The target is a DUF433 domain-containing protein from Acidobacteriota.

Target sequence: MAAPDKVDWSECPLVEVKPGVQSGAPVLRGTRMPANAIVDNFDYGMSPAEIAEQFELPPDPVSAILAYAQSHRVAHPV

Starting nanobody (both chains are numbered sequentially): QVQLQESGGGLVQAGGSLRLSCAASGSISNILYMGWYRQAPGKQREFVAISLRSSTLYAGSVKGRFTISRDNAKNTVYLQMNSLEPEDTAVYYCNVLDGSTQYWGQGTQVTVSA

Structure prediction before any mutation:
Amino acid sequence: MAAPDKVDWSECPLVEVKPGVQSGAPVLRGTRMPANAIVDNFDYGMSPAEIAEQFELPPDPVSAILAYAQSHRVAHPV
Amino acid sequence: QVQLQESGGGLVQAGGSLRLSCAASGSISNILYMGWYRQAPGKQREFVAISLRSSTLYAGSVKGRFTISRDNAKNTVYLQMNSLEPEDTAVYYCNVLDGSTQYWGQGTQVTVSA
């Protein structure tokens, strides 16, 4: 999986890490949807509404996750 | 810039109730969520509850006992904590996402005695 920028999810109330779910990757709370997948689809050019519709996710948490991510990306060493 | 003012913490006996408040002020643009985390001594800060525009989420350990609500006119979030247990003892932190910037309160101590 190629992720151009990592997001620091450690302070995000919208994600959780559950044992046995997505190999411990952060997921949208109450779902099995990886938080990074939401961000990756947005970075690919999908709108928050398109992401919510395509993955059958509630729109308020999707919008909030994306807003959180914009200010919590971890810089890549080059 | 957003300032957060927390209040309502204190000492209470097990089975009791407290109500926390957190008022946001300053240069508010678009609050996407307001909520609460807590941190007990020697533990990591953990999620408690969050209020989004049309939904709420709770940690499993507090569901049914805690209720989050907010007054949008005052940009204030509340946490009604009922049936308190000694395990709820922690510093409670207000957390707000405004635009894409996250803000944290200074914390308010809640102590539940047996």

Every structure here is computed, and every gain, loss or tie in binding is an estimate rather than a measurement.

## Mutant 1: L97V + G99L

In the binder's CDR3, Leu97 rests against the target's Tyr68, and Gly99 grazes its Ala67. The mutant is predicted to bind far more weakly than the parent, here the starting design. No reliable complex emerges. Valine may fall short of Tyr68, or leucine may crowd a place where glycine fits.

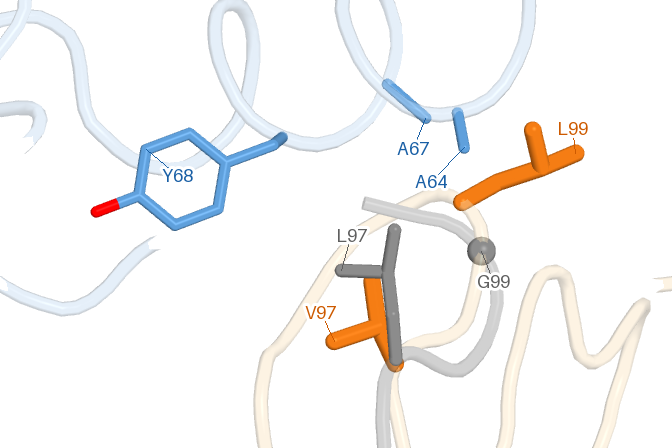
L97V + G99L, with old side chains in gray, new ones in orange and target residues Ala64, Ala67 and Tyr68 in blue. Throughout, dashed lines are the polar contacts of just the one model drawn; the text goes by what most predictions agree on, which may be fewer bonds.

## Mutant 2: S100Q + Q102N

The binder's Ser100 hydrogen-bonds through its backbone to the target's Ser71. Its Gln102 bonds to the backbone of target Glu11 and lies against Tyr68. Predicted binding is essentially unchanged, and the parent stays. All these contacts survive, and Gln100 adds one with target Gln70. The swaps are probably tolerated because a backbone bond needs no particular side chain and asparagine keeps glutamine's amide.

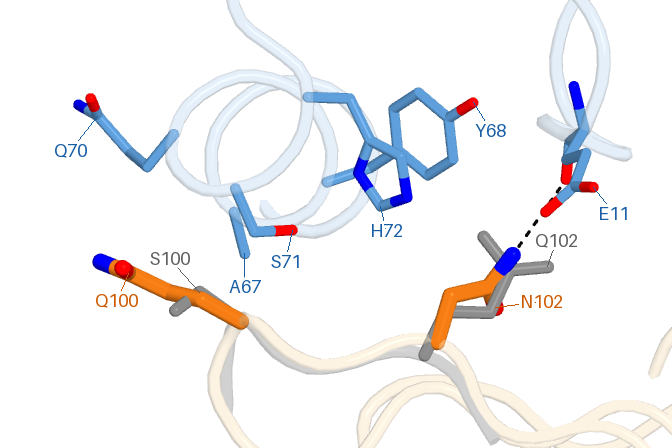
S100Q + Q102N near target Glu11, Tyr68, Gln70 and Ser71.

## Mutant 3: L97I + S100Y

The binder's Leu97 and Ser100 meet the target helix at Tyr68 and Ser71, respectively. Together the mutations are predicted to weaken binding greatly, leaving the binder's placement uncertain. Isoleucine branches closer to the backbone than leucine, and tyrosine is much larger than serine, so either could disturb the fit of CDR3.

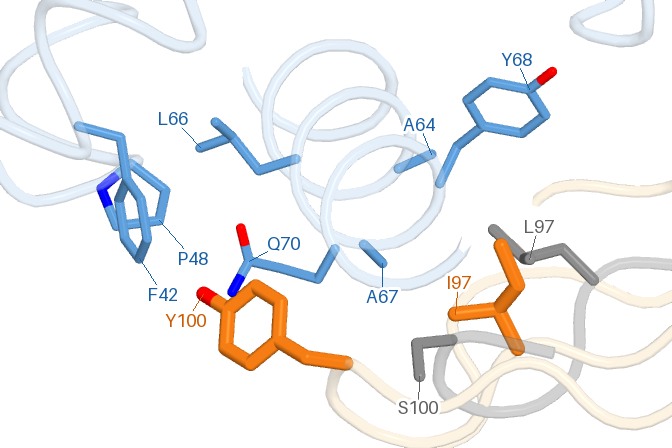
L97I + S100Y beside target Ala64, Ala67, Tyr68 and Gln70.

## Mutant 4: Y33V + S100L

Tyr33, in the binder's CDR1, spans the target's Pro13, Leu14 and Ala64, while binder Ser100 bonds to target Ser71. This mutant is predicted to bind much more weakly and has no dependable docked structure. Losing a broad ring between the target's loop and helix is a plausible cause, though Leu100 may contribute.

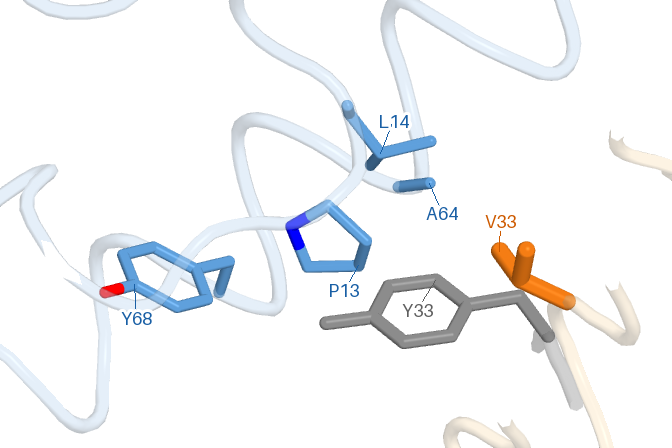
Y33V with target Pro13, Leu14, Ala64 and Tyr68.

## Mutant 5: I50V

Ile50, in the binder's CDR2, sits against the target's Pro13. Removing a methyl group is predicted to strengthen binding, and this mutant becomes the parent. Val50 still touches Pro13. Elsewhere, binder Ser100 gains contact with target Gln70, and binder Tyr37 loses its hydrogen bond to the backbone of target Cys12. These contacts do not clearly explain the gain, but a smaller side chain may let Pro13 settle more comfortably.

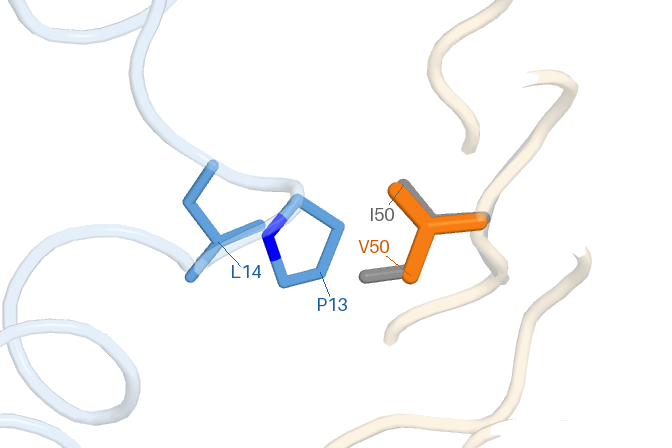
I50V next to target Pro13 and Leu14.

## Mutant 6: S100P

The binder's Ser100 now touches target Gln70 as well as bonding to Ser71. With proline, the mutant is predicted to bind about as tightly as the parent, which is retained. Pro100 keeps both contacts, although binder Leu97 slips off target Ala67. Proline has no backbone NH, so the hydrogen bond presumably uses the carbonyl, and the serine hydroxyl seems dispensable.

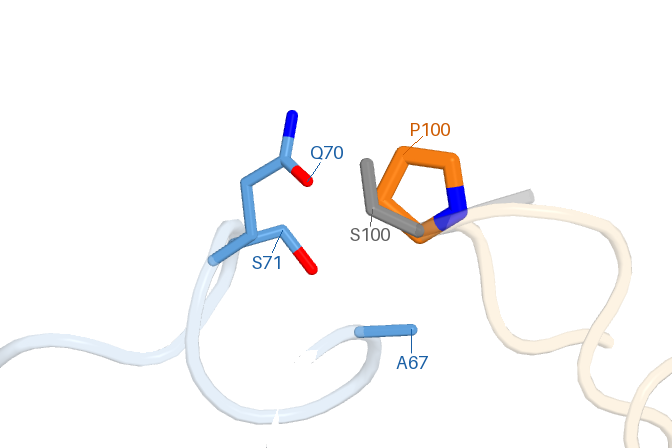
S100P near target Ala67, Gln70 and Ser71.

## Mutant 7: S55T + N95H

The binder's Ser55, in CDR2, only brushes the target's Pro61, and its Asn95, in CDR3, is at the fringe of target Glu11 and Pro13. The pair is predicted to weaken binding sharply.

Yet Thr55 now rests on Pro61, His95 touches Pro13 and bonds to the Glu11 backbone, and binder Arg53 forms a salt bridge with target Asp60. The cost may lie elsewhere: binder Gln102 leaves the Glu11 backbone and Tyr68 for target His72, and binder Tyr33 loses target Ala64. New contacts need not compensate for the ones they displace.

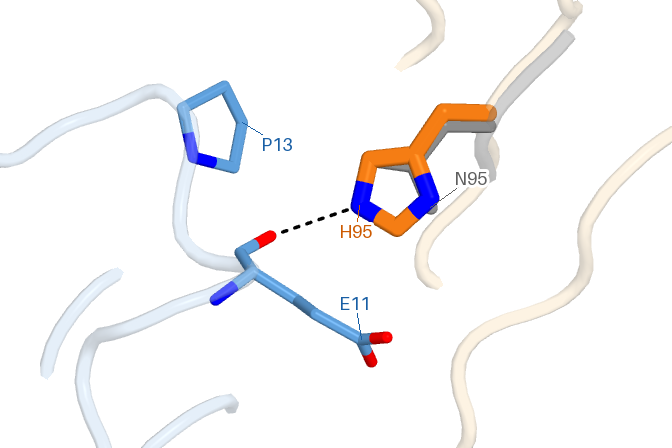
N95H beside target Glu11 and Pro13.

## Mutant 8: V50I + L57T

In the binder's CDR2, Val50 contacts the target's Pro13, and Leu57 lies along its Arg29. The mutant is predicted to bind more weakly. Ile50 touches Pro13 and also target Leu14, and Thr57 still meets Arg29, so no missing contact explains the decline. Restoring isoleucine undoes an earlier gain and may be enough, leaving threonine's role unclear.

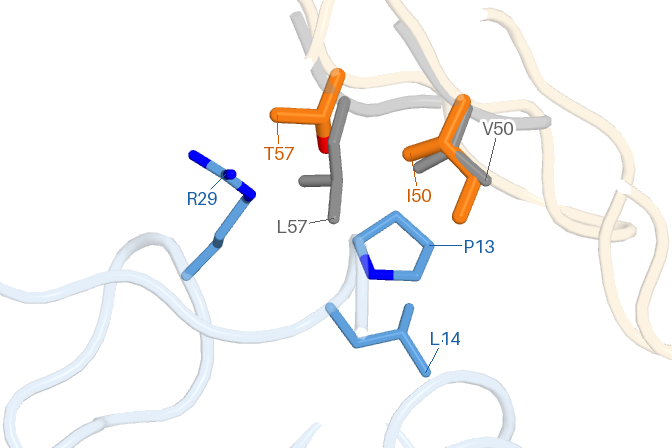
V50I + L57T with target Pro13, Leu14 and Arg29.

## Mutant 9: Q102Y

The binder's Gln102 links the backbone of target Glu11 to the side of target Tyr68. Tyrosine here is predicted to weaken binding severely, and the chains find no convincing arrangement. Asparagine was tolerated in mutant 2, which suggests that this gap between loop and helix accepts an amide more readily than a bulky ring.

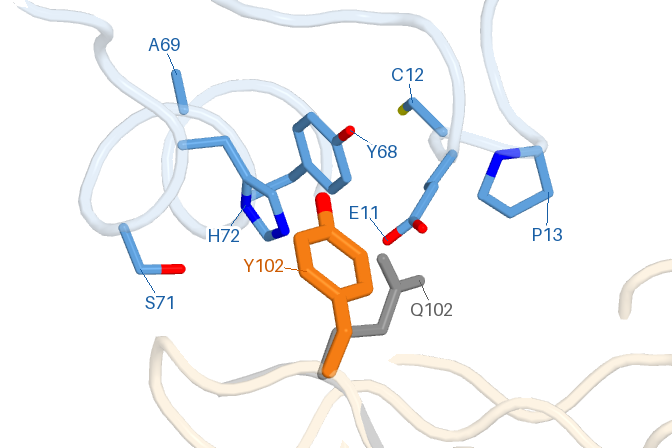
Q102Y laid onto the parent's pose, near target Glu11, Tyr68 and His72.

## Mutant 10: L52T + S55T

The binder's Leu52 sits among the target's Leu14, Asp60 and Pro61, with binder Ser55 at the edge of Pro61. This mutant is predicted to bind more tightly and takes over as parent.

Thr52 keeps leucine's partners, and Thr55 makes fuller contact with Pro61. Binder Val50 now reaches target Leu14, while binder Gln102 leaves target Tyr68. Threonine offers both a methyl and a hydroxyl, which may suit a patch mixing nonpolar and acidic groups, but neither mutation can be credited alone. Carrying S55T forward also casts suspicion on His95 in mutant 7.

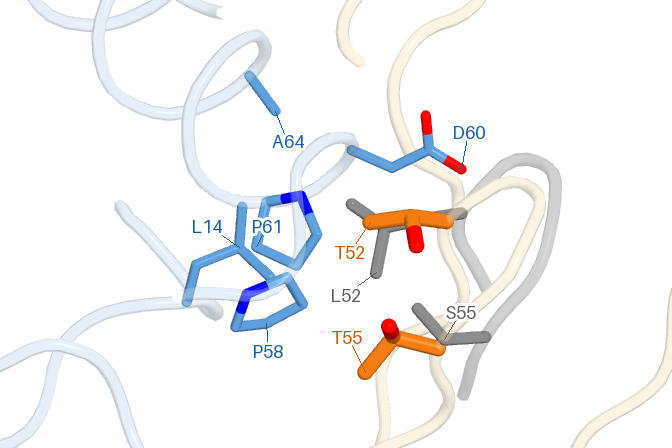
L52T + S55T around target Leu14, Asp60 and Pro61.

## Mutant 11: L32A + L57K

The binder's Leu32, in CDR1, covers target Ala64, and its Leu57 leans on target Arg29. Binding is predicted to be far weaker, with no trustworthy model of the complex. Alanine may be too short to reach the helix, and lysine would put a positive charge beside arginine's. Either could be responsible.

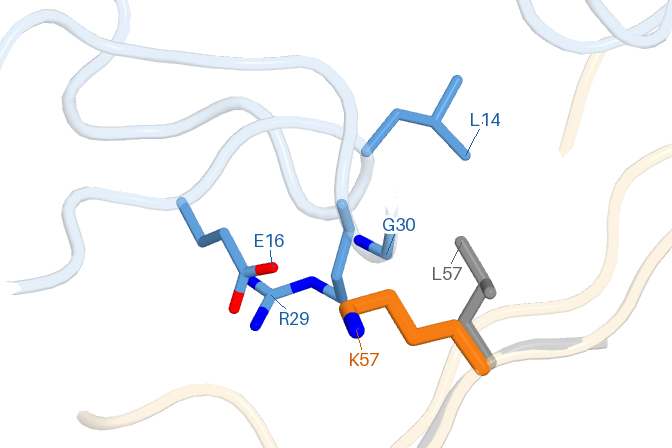
L57K laid onto the parent's pose, near target Leu14, Glu16 and Arg29.

## Mutant 12: V50L + L57K

Binder Val50 touches the target's Pro13 and Leu14, and binder Leu57 touches its Arg29. The combination is predicted to weaken binding greatly, and the docking is again unresolved. Lys57 is common to this mutant and the previous one, which fits charge repulsion. However, it is never alone, and Leu50 could also crowd Pro13.

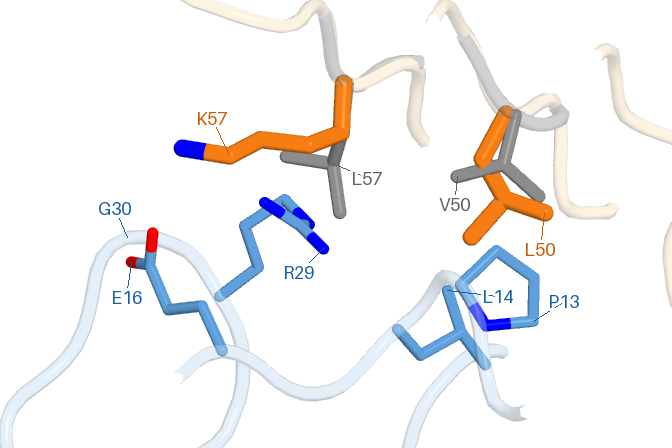
V50L + L57K laid onto the parent's pose, with target Pro13, Leu14 and Arg29.

## Mutant 13: N95K

The binder's Asn95 makes only glancing contact with target Glu11 and Pro13. With lysine there, the mutant is predicted to bind much more weakly.

Lys95 bonds to the Glu11 backbone but forms no salt bridge. Binder Gln102 loses that backbone and instead meets the Glu11 side chain, Tyr68 and His72 of the target. Binder Arg45 loses its salt bridge with Glu11, and binder Tyr33 leaves target Ala64. As with histidine, a larger residue at position 95 appears to displace its neighbors from favorable positions.

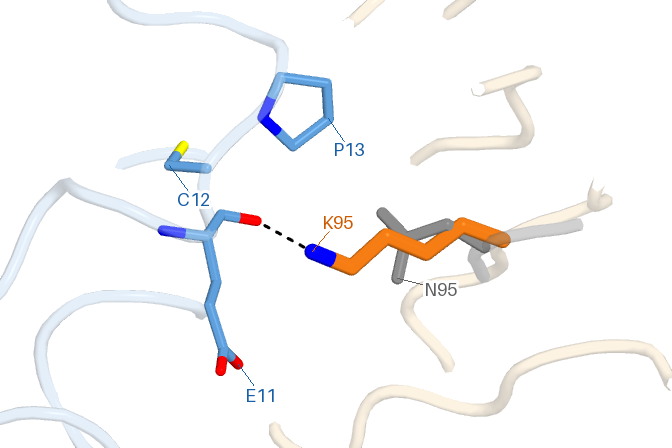
N95K beside target Glu11, Cys12 and Pro13.

## Mutant 14: Y33S

The ring of binder Tyr33 lies across target Pro13, Leu14 and Ala64. Serine is predicted to weaken binding drastically, and no credible bound structure is found. This single mutation shows that position 33 matters in its own right, probably because a small polar residue leaves a nonpolar patch uncovered.

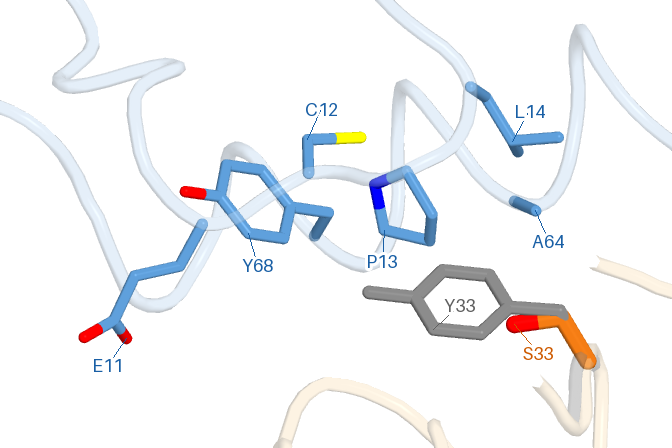
Y33S laid onto the parent's pose, with target Pro13, Leu14 and Ala64.

## Mutant 15: V50W + L97W

Binder Val50 fits against the target's Pro13 and Leu14, while binder Leu97 lies on its Ala64, Ala67 and Tyr68. The double mutant is predicted to bind far more weakly and cannot be placed with confidence. Both sites are already in close contact, so either tryptophan could hold the surfaces apart.

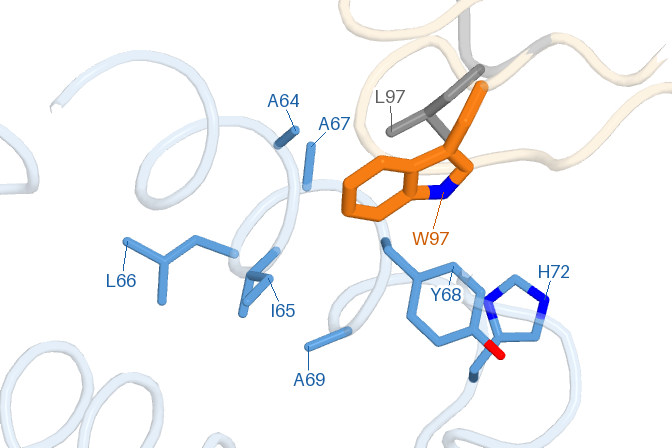
L97W laid onto the parent's pose, against target Ala64, Ala67 and Tyr68.

## Mutant 16: L32M + L57Y

The binder's Leu32 contacts target Ala64, and its Leu57 contacts target Arg29. These mutations are predicted to strengthen binding, making this the new parent.

Met32 stretches along the target helix over Ser63, Ala64 and Ala67, as binder Tyr33 and Leu97 give up Ala64. Tyr57 keeps Arg29 and extends to target Leu14 and Pro61, and binder Arg53 gains packing and a salt bridge with target Asp60. Both replacements cover more surface, a likely source of the gain, though this comparison cannot separate them.

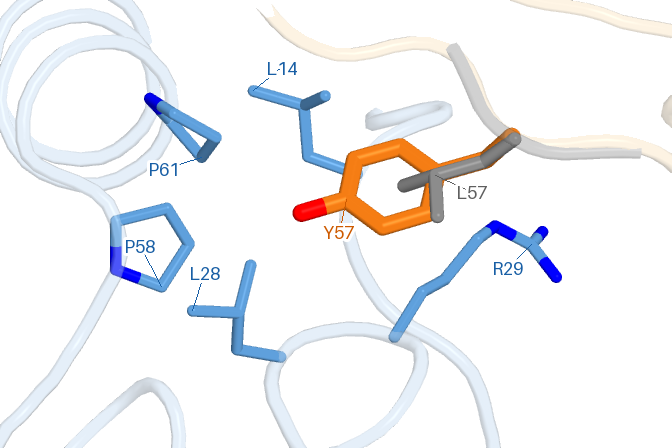
L57Y among target Leu14, Arg29 and Pro61.

## Mutant 17: Y33M + Q102N

Binder Tyr33 now rests on target Pro13 and Leu14, and binder Gln102 bonds to the backbone of target Glu11. The mutant is predicted to bind more weakly. Both replacements keep those contacts, and binder Trp104 gains a hydrogen bond to Glu11, but binder Arg53 lets go of target Asp60. Since Asn102 was tolerated in an earlier pairing, the likelier cause is that flexible methionine substitutes imperfectly for a flat ring.

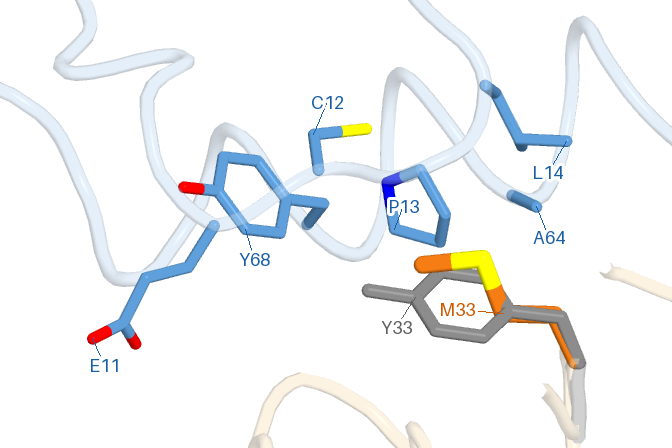
Y33M near target Pro13, Leu14 and Ala64.

## Mutant 18: Y57L

The binder's Tyr57 spans target Leu14, Arg29 and Pro61. Returning it to leucine is predicted to weaken binding. Leu57 reaches only Arg29, and binder Arg53 again loses its hold on target Asp60. Because Met32 stays, this mutant isolates a benefit from Tyr57, whose ring probably steadies CDR2 across the target's loops and the start of its helix.

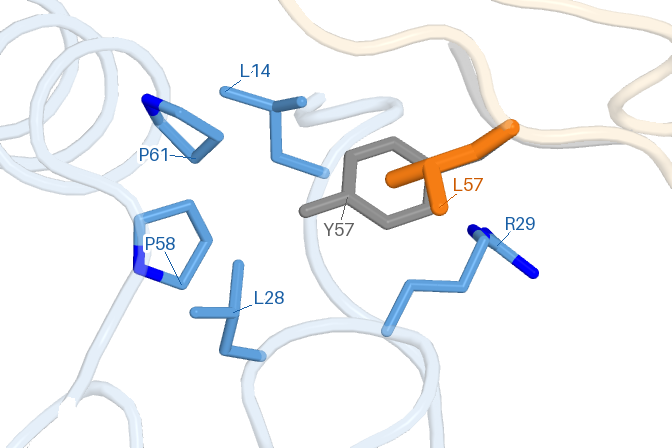
Y57L with target Leu14, Arg29 and Pro61.

## Mutant 19: T52N

The binder's Thr52 nestles against target Leu14, Asp60 and Pro61. With asparagine, the mutant is predicted to bind far more weakly, and no well-defined complex results. Leucine and threonine both fit here and both offer methyl groups, so the site seems to need some nonpolar surface, which an amide supplies poorly.

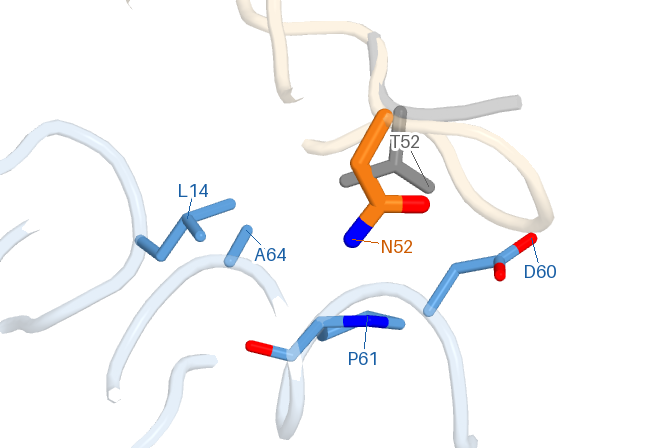
T52N laid onto the parent's pose, among target Leu14, Asp60 and Pro61.

## What the predictions favor

The best design is mutant 16, carrying L32M + I50V + L52T + S55T + L57Y. It has a confidently modelled interface and is predicted to bind far more tightly than the starting nanobody.

Final sequence: QVQLQESGGGLVQAGGSLRLSCAASGSISNIMYMGWYRQAPGKQREFVAVSTRSTTYYAGSVKGRFTISRDNAKNTVYLQMNSLEPEDTAVYYCNVLDGSTQYWGQGTQVTVSA

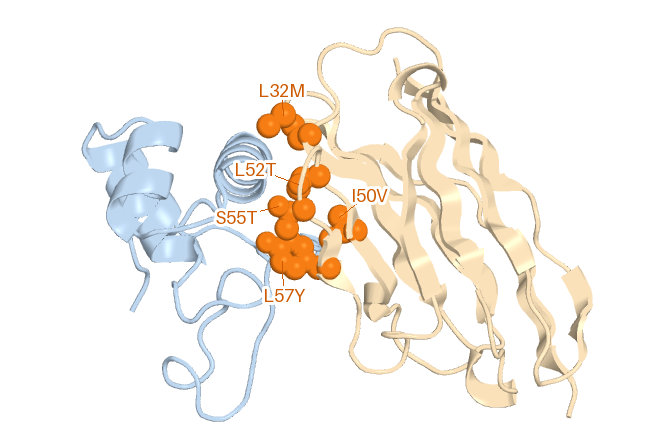
The final complex, with the target in pale blue, the binder in pale orange and side chains that differ from the start as orange spheres.

The predictions favor close nonpolar cover for the target's Pro13 and Leu14: a ring at binder position 33, a compact valine at 50, and support from framework Tyr37 and Phe47. They also favor tyrosine at binder position 57, reaching from target Arg29 to Leu14 and Pro61.

Along the target helix, the preferred design places Thr52 and Thr55 at Pro61, Met32 over Ser63, Ala64 and Ala67, and Leu97 against Ala67 and Tyr68, although these choices are only tested in pairs. Polar contacts center on the target's acidic residues. Asp60 engages binder Arg53 and Ser54, while Glu11 takes a salt bridge from binder Arg45 and backbone hydrogen bonds from Tyr37 and Gln102. Binder position 100, which bonds through its backbone, accepts serine, proline or glutamine.

In the binder, the predictions argue against a small residue at 33, asparagine at 52, a large or basic residue at 95 and tyrosine at 102. Less directly, they discourage lysine at 57, anything larger than valine at 50, and replacing Leu97. Added bulk is favored where it covers open target surface and leaves the neighboring polar contacts in place.